Binder mutations at a Noctuidae fatty-acid binding protein

A proline near the tip of a strand, with a glycine just before it, was the most distinctive residue of this site. The glycine left backbone open to hydrogen bonds, and the proline offered a small nonpolar surface. The target was a cytosolic fatty-acid binding protein domain from Noctuidae moths, and the binder was a 78-residue miniprotein. All structures were modelled, and every effect on binding was a computational judgment of the predicted interface, not a measurement.

Target sequence: MAFLNKNYTFSKQENFDGFLKAVGIPDDKIAKLQNFAPDQKIVQDGDSYVIHTAGPEGPKQIKFQSGVEFDDVIGTDKTPIKTKYTVDGNTVIQNISSDKGSAVFKREFVGDDLIVTITSDKWDGVAKRYYKAA

Starting binder: MKVELVANEGNMYAFKVGNDYFYYYKDSNRAYYVPDDDNPDDKLEEYLKYLEKYLEEGKGLDEETRKVIRKILKLGSQ

Co-folded model of the target and the binder:
Amino acid sequence: MAFLNKNYTFSKQENFDGFLKAVGIPDDKIAKLQNFAPDQKIVQDGDSYVIHTAGPEGPKQIKFQSGVEFDDVIGTDKTPIKTKYTVDGNTVIQNISSDKGSAVFKREFVGDDLIVTITSDKWDGVAKRYYKAA
Amino acid sequence: MKVELVANEGNMYAFKVGNDYFYYYKDSNRAYYVPDDDNPDDKLEEYLKYLEKYLEEGKGLDEETRKVIRKILKLGSQ
């Protein structure tokens, strides 16, 4: 998989503030979250994958097996979630569920581009975050 | 307040200042301040002062790390 071990740097976004508002993030926190766009890199570790990124609690390494659900936290308030990453060719789909709803973060790796498409059962819009390989 | 370099992954540097984190991405020349609590804006100037003190008084910092800290301080002063 050509996307492995490549660093992707944020380029631009569309409607991410709309997604954050729809899932209940207060307006004062939306500005900070929409401006927080850490790089991301996915590496393989045996039969697992590891996402290297950053979060409010420090540098982040999210280890997963394709199709295996696990518990995690998301956001500055550390909301408990259940999440699952599914790797299918050059697409990595993250399904997230919580007491407050669900979301899908679809990562599509195309050439040097990473396009993250974000949808939610609480929102009829679509958000996108765009990244480029370094 | 303690300041600590907690990660150097080549492109990404992370500094812990108290309970908060500053990130710098070398390839994009971007910095992020991500506080751990709900009251971040009135602490930013204080935390930048502690990071500046770490630059001036910190021992064992290599020149690349010093350049990174200076870039964070410049970005935070805007």

The starting binder laid its sheet across the site. Its Y21 and Y23 covered that glycine and proline, the target's G58 and P59, while Y25 and Y32 lay against the target's stretch from N35 to D39. Every mutation below was in the binder and was made on the running best.

1. G76L, in the second helix, made predicted binding much stronger. Neither glycine nor leucine had a steady contact with the target. Leucine suits a helix better than glycine does, so it may have steadied the binder's fold, though the contacts did not establish a cause. Elsewhere, binder Y21 gained packing on target P56, and binder D27 gained a hydrogen bond to target N7 while approaching the like-charged target D39. This variant became the running best.

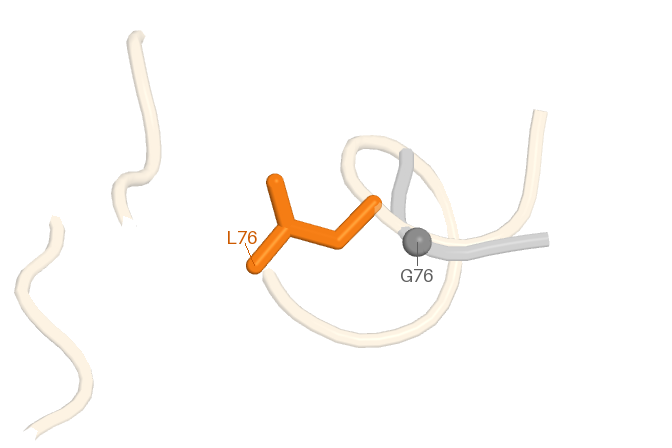
G76L, with the old side chain gray and the new one orange; target residues, blue in the close-ups, are too distant to be drawn here. The close-ups each come from a single predicted structure, whose polar contacts are dashed; the text follows the consensus of the predictions, so the two can differ.

2. V6T, E9T and R30W together scored far below the running best, and the model could not place the binder with confidence. V6, in the first strand, had rested on target P59, and loop residue E9 had hydrogen-bonded to target H52 and Q61. R30, in the fourth strand, had lain against target F10 and bonded to its backbone. Tryptophan could hardly reproduce that flexible polar reach, but any of the three mutations might have been responsible.

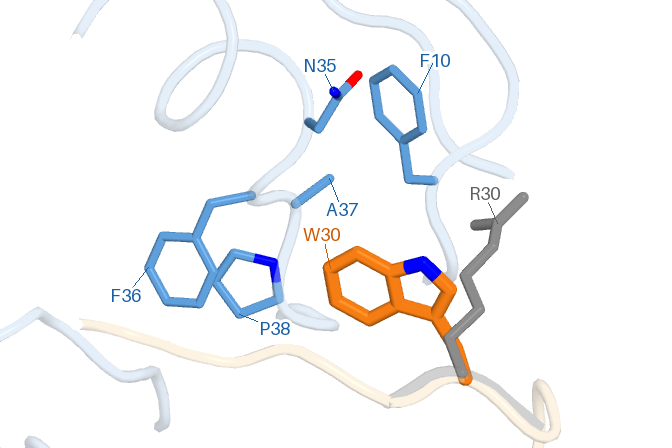
R30W, laid onto the earlier design's pose, near target F10 and N35 to P38.

3. With A7Y, in the first strand, the binder was predicted to bind worse. Tyrosine lay on target P59 just as alanine had. Binder Y25 gained a hydrogen bond to the backbone of target D39 and binder D42 met target K32, but binder D27 lost its contacts with target N7, D39 and A134. The larger ring may have nudged the sheet enough to loosen that edge of the interface in this background.

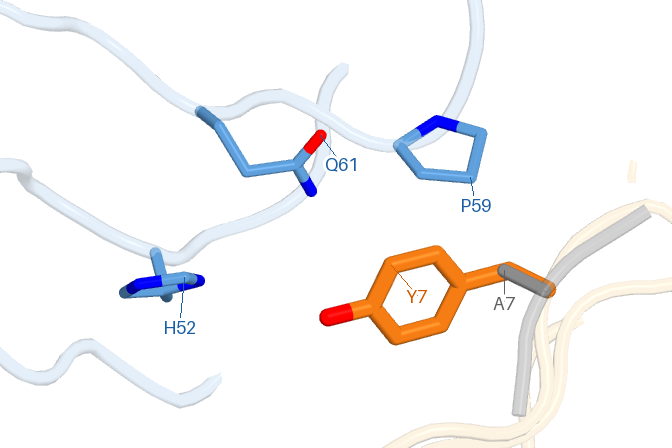
A7Y beside target H52, P59 and Q61.

4. Y23S, Y32R and P35Q, in the third and fourth strands, sharply decreased predicted affinity and left no reliable pose. Y23 had covered target A54, G58 and P59 and bonded to the backbone of G55 and G58. Y32 had covered target F36 and A37, with a bond to the A37 backbone, whereas binder P35 had only grazed target P56. Losing two rings that each combined packing with hydrogen bonding was the likeliest cause, although no mutation was isolated.

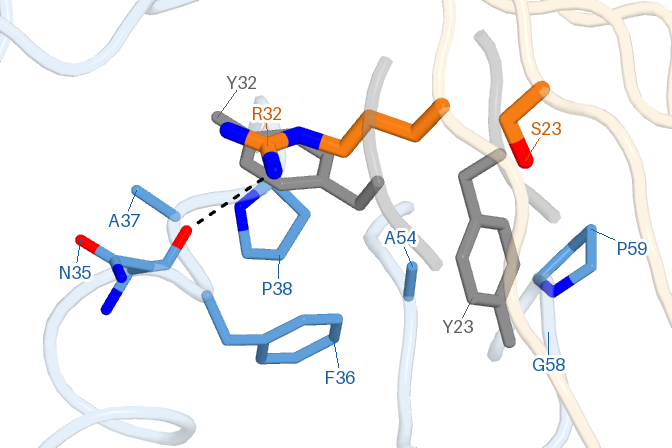
Y32R and Y23S, with target N35 to P38, A54, G58 and P59.

5. D27Y, P35M and D37E left predicted binding about the same. At loop position 27, tyrosine traded the hydrogen bond to target N7 and the unfavorable approach to target D39 for packing on N7, and it kept the contact with A134. Binder M35 merely brushed target K32, P56 and T76, while loop residue E37 still touched T76 but lost aspartate's hydrogen bond to it. Binder Y21 also left target P59, and binder S28 lost its bond to target D39. Gains and losses may have cancelled, and nothing was carried forward.

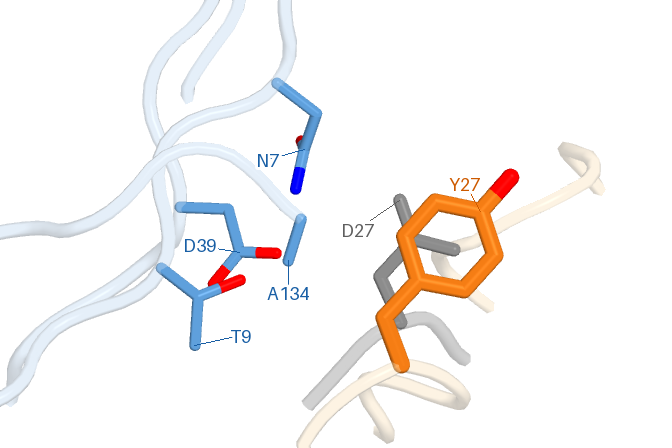
D27Y among target N7, T9, D39 and A134.

6. D27F alone scored about level with the running best. Like tyrosine, phenylalanine rested on target N7 and A134. The like-charge pairing with target D39 disappeared, but so did the hydrogen bonds from binder position 27 to N7 and from binder S28 to D39. The ring apparently gave about as much as it cost, and D27 stayed.

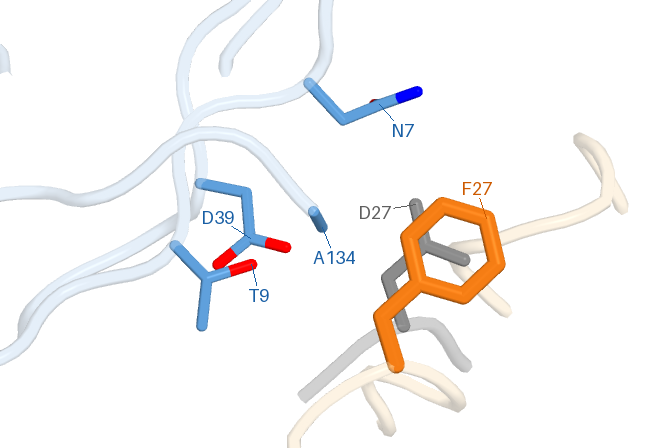
D27F with target N7, T9, D39 and A134.

7. The variant combining N11H, S28E and R30N was predicted to bind far worse. Loop residues N11 and S28 had both hydrogen-bonded to target D39, and R30 had held target F10. The binder now adopted a different pose, with its H11 bonded to target E108, its E28 against target V126 and salt-bridged to K128, and its N30 without a steady partner. Placing an acid beside D39 while shortening the side chain that reached F10 plausibly disfavored the original pose.

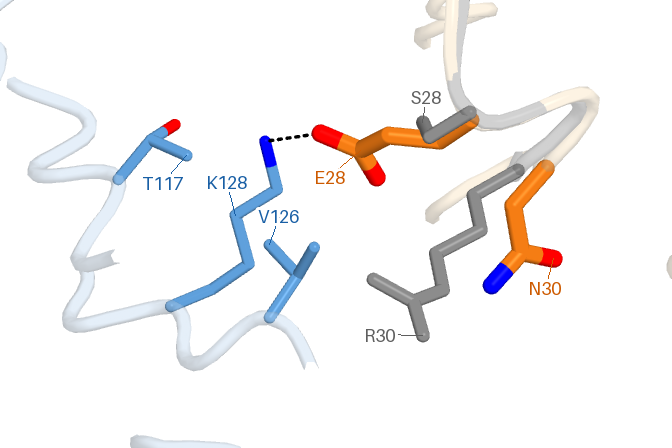
S28E and R30N, with the old binder laid onto the new pose, near target T117, V126 and K128.

8. Y32E, in the fourth strand, weakened predicted binding. Glutamate still touched target F36 and A37 and kept a hydrogen bond to the A37 backbone, but a charged, flexible side chain was probably a poorer cover for that nonpolar patch than a ring. Binder V6 and Y21 also came off target P59, and binder N11 lost its bond to target D39. New contacts, including a salt bridge from binder D27 to target K41, did not compensate.

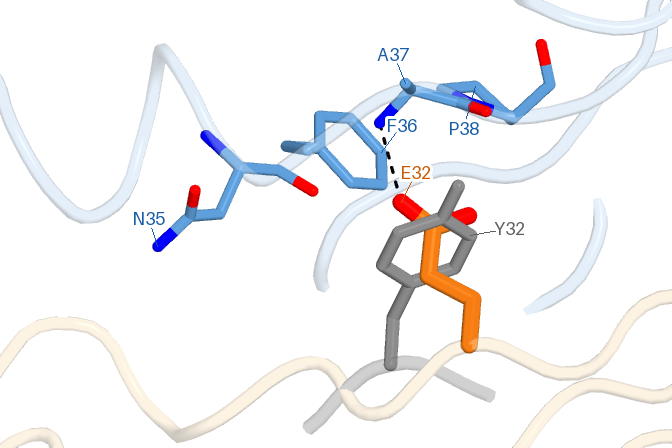
Y32E against target N35, F36, A37 and P38.

9. Predicted affinity fell steeply with Y23H, D27E and R30K. The pose shifted, and the smaller H23 sat on target F36 and P56 instead of A54, G58 and P59, bonding to the backbone of G55 and P56. Binder E27 still bonded to target N7, while K30 kept the backbone bond to target F10 but no longer packed on it. Binder V6 and A14 left target P59, and Y21 lost its bond to the target E57 backbone. These conservative-looking changes together seemed to disturb the fit around the proline.

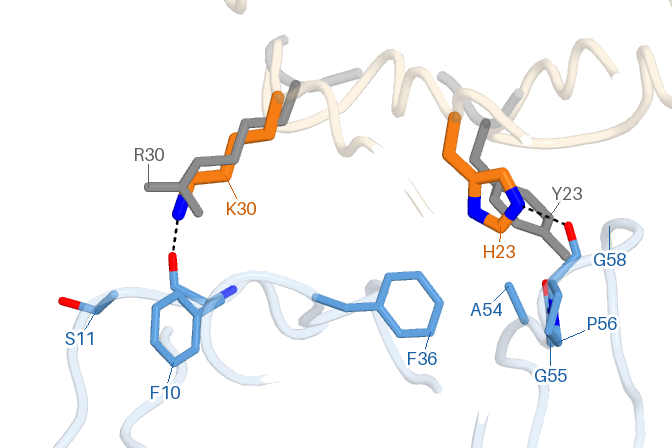
Y23H and R30K, with target F10, F36 and A54 to P56, and G58.

10. Y25F, in the third strand, increased predicted affinity. Both rings lay on target P38 and D39, and the tyrosine hydroxyl had no steady hydrogen bond to the target in the running best. Removing it may have spared the cost of burying an unpartnered polar group. The only other contact change was binder Y21 leaving target P59. F25 was carried into the new running best.

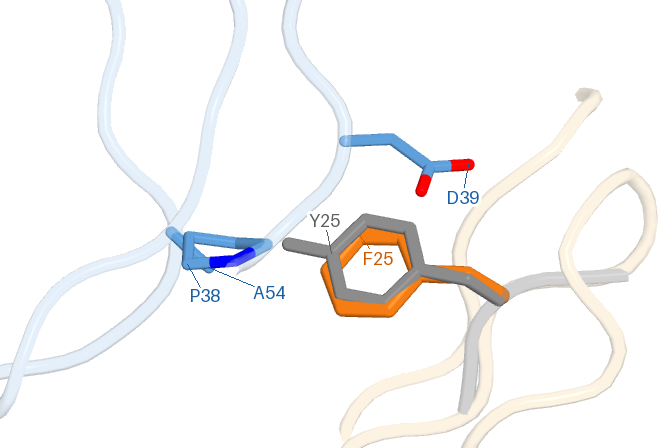
Y25F near target P38, D39 and A54.

11. A7Y, E9D and Y21W together scored above the running best. In the third strand, W21 kept the hydrogen bond to the target E57 backbone and covered E57, G58 and P59, where tyrosine had covered P56 to G58. Binder Y7 reached both P59 and Q61, while position 9 had no steady contact before or after. Binder M12 gained target T53 and A54, and V6 left P59. Broader aromatic cover of the proline may have helped, but A7Y alone had lowered predicted affinity earlier, and no single mutation could be credited. All three were carried forward.

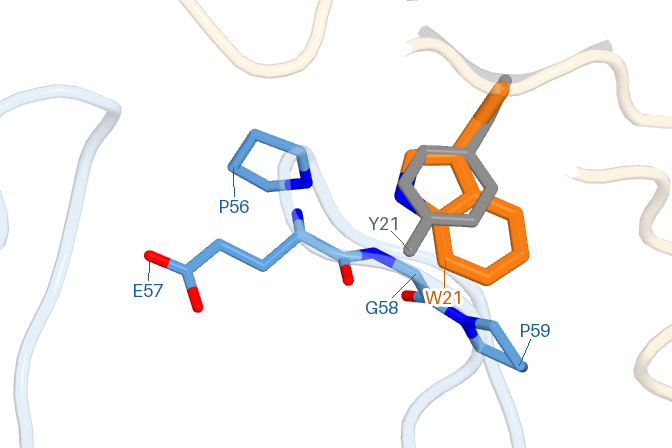
Y21W over target P56, E57, G58 and P59.

12. After D27N, predicted binding was weaker. Asparagine removed the like-charge pairing with target D39 but also lost the hydrogen bond to target N7, keeping only the contact with A134. Binder N11 picked up a bond to N7 instead. Unlike the rings tried earlier at this loop position, asparagine added no packing on N7, which may explain why neutralizing the charge came at a cost here.

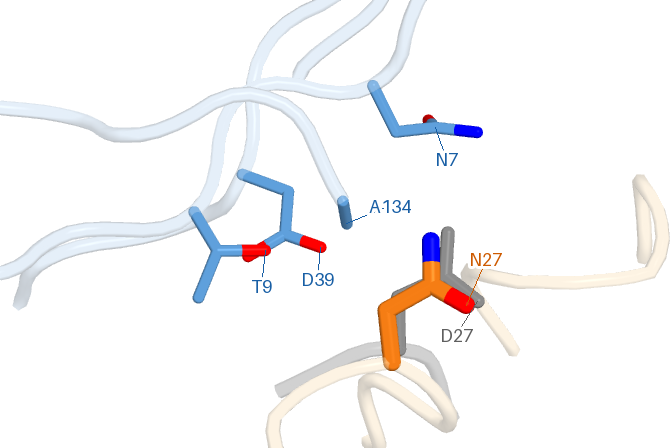
D27N beside target N7, T9, D39 and A134.

13. W21Y, D27V and D38E yielded a variant predicted to bind worse. Y21 reproduced tryptophan's contacts with target E57 to P59, though with a smaller ring. V27 touched target N7, T9 and A134 but could not hydrogen-bond through its side chain, and binder N11 again engaged N7. Binder loop position 38 had no steady contact either way. Reduced aromatic surface or the lost aspartate could each have accounted for the decline.

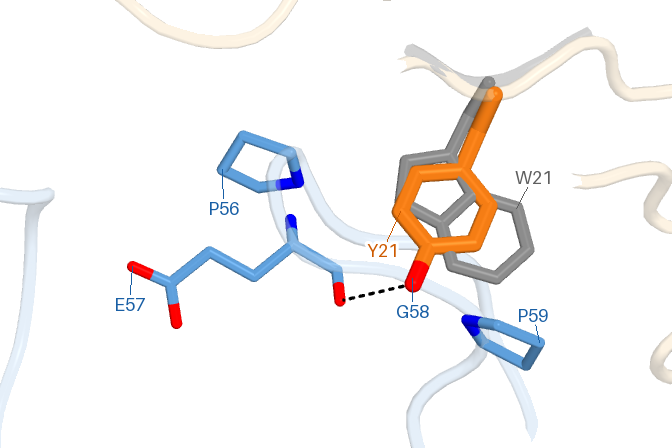
W21Y with target P56 to P59.

14. D36S, in the loop after the fourth strand, made no appreciable difference to predicted affinity. Neither side chain held a steady contact with the target, consistent with a position that contributed little in this pose. The running best kept its aspartate.

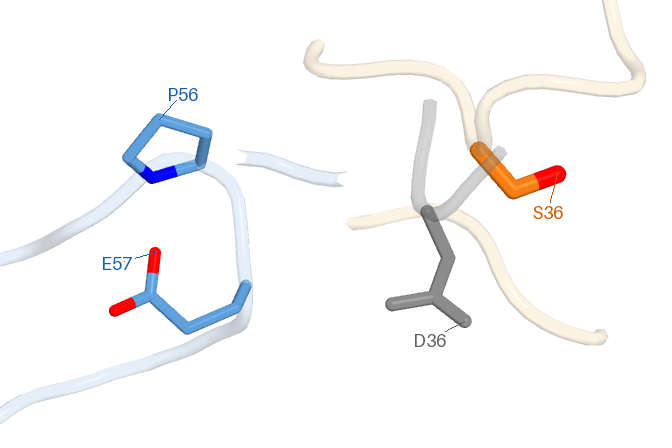
D36S near target P56 and E57.

15. F25L, N39D and D41E scored below the running best. L25 still lay on target P38 and D39, and binder loop position 39 remained without a steady partner. In the first helix, E41 preserved both the packing and the salt bridge with target K32. With the same partners throughout, the contacts alone did not explain the loss.

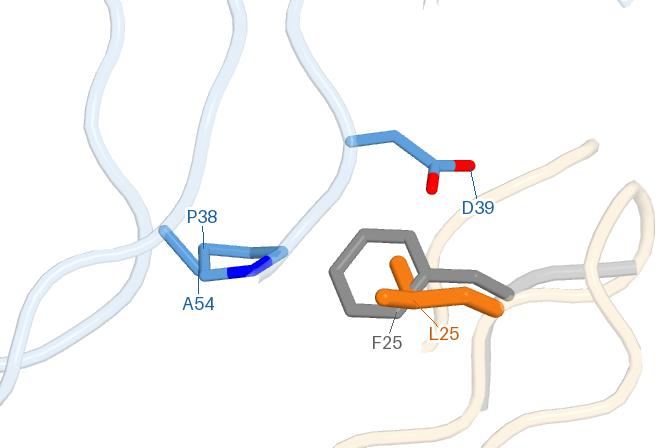
F25L, from the triple mutant, near target P38, D39 and A54.

16. F25L by itself also decreased predicted affinity, so it could have accounted for the previous result. Leucine touched the same target residues, P38 and D39, as phenylalanine. A flat ring probably fitted against the proline better than a smaller, branched side chain did, suggesting that shape mattered as well as nonpolar character.

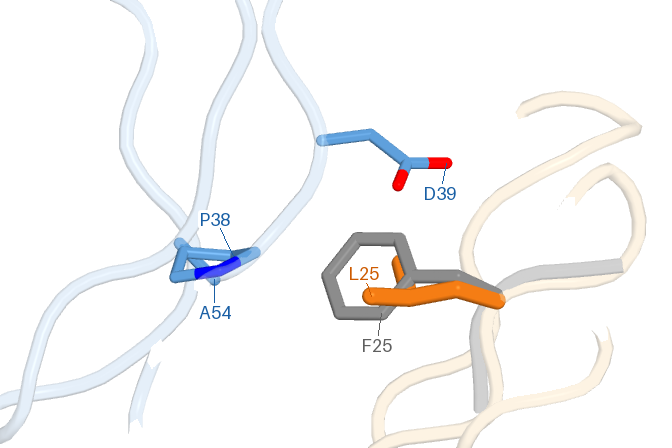
F25L alone, beside target P38, D39 and A54.

17. With Y23H, F25L and D38K, predicted binding was far weaker, and no dependable pose emerged. Y23 had spanned target F36, A54, G58 and P59 while bonding to the G55 and G58 backbone, and F25 had covered target P38 and D39. Binder D38 had made no steady contact. Replacing two neighboring rings of the third strand probably undermined the center of the interface, though the charge reversal was never tested alone.

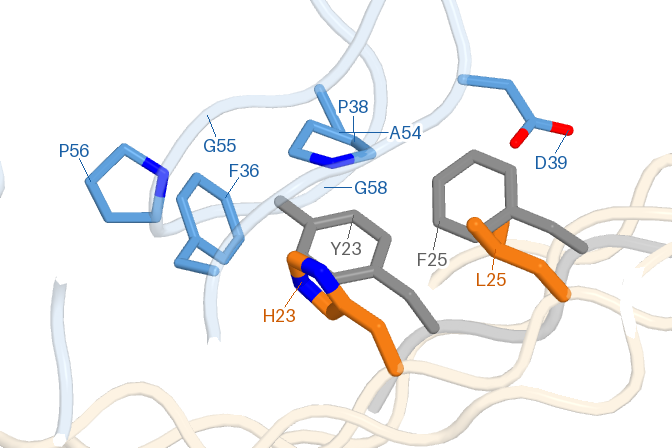
Y23H and F25L, with target F36, P38, D39, A54 to P56, and G58.

The best design overall was variant 11, carrying A7Y, E9D, Y21W, Y25F and G76L. It had a confidently modelled interface and was predicted to bind far better than the starting binder.

Final binder: MKVELVYNDGNMYAFKVGNDWFYYFKDSNRAYYVPDDDNPDDKLEEYLKYLEKYLEEGKGLDEETRKVIRKILKLLSQ

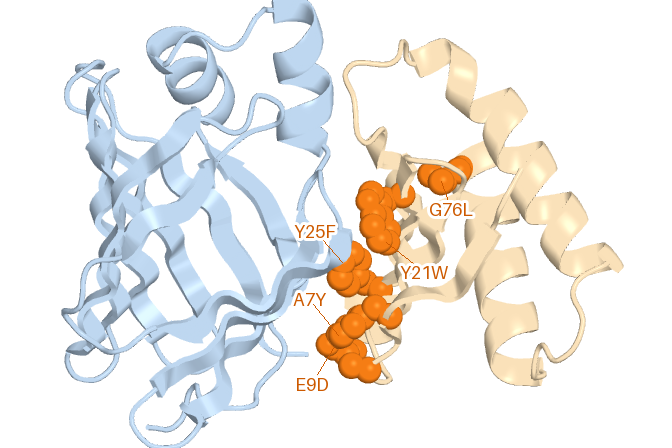
The whole final complex, with the target pale blue, the binder pale orange and the side chains that differ from the start as orange spheres.

The predictions favored a sheet of aromatic side chains over the target's prolines and exposed backbone. Binder Y23 was central, covering target F36, A54, G58 and P59 while bonding to backbone, and W21 and Y7, favored as part of one combination, added cover around P59. Target P38 was best served by phenylalanine at binder position 25, ahead of tyrosine or leucine, and target F36 and A37 by tyrosine rather than glutamate at position 32. Away from the interface, leucine was strongly preferred to glycine at binder position 76.

At the rim, the favored design kept binder R30 on target F10, small polar N11 and S28 on target D39, and an acid at position 41 opposite target K32. Binder position 27 accepted aspartate or an aromatic ring, but asparagine lowered predicted affinity. The changes to avoid were shrinking the central rings or putting charge in their place, and, on the evidence of combined mutations only, replacing Y23 or R30.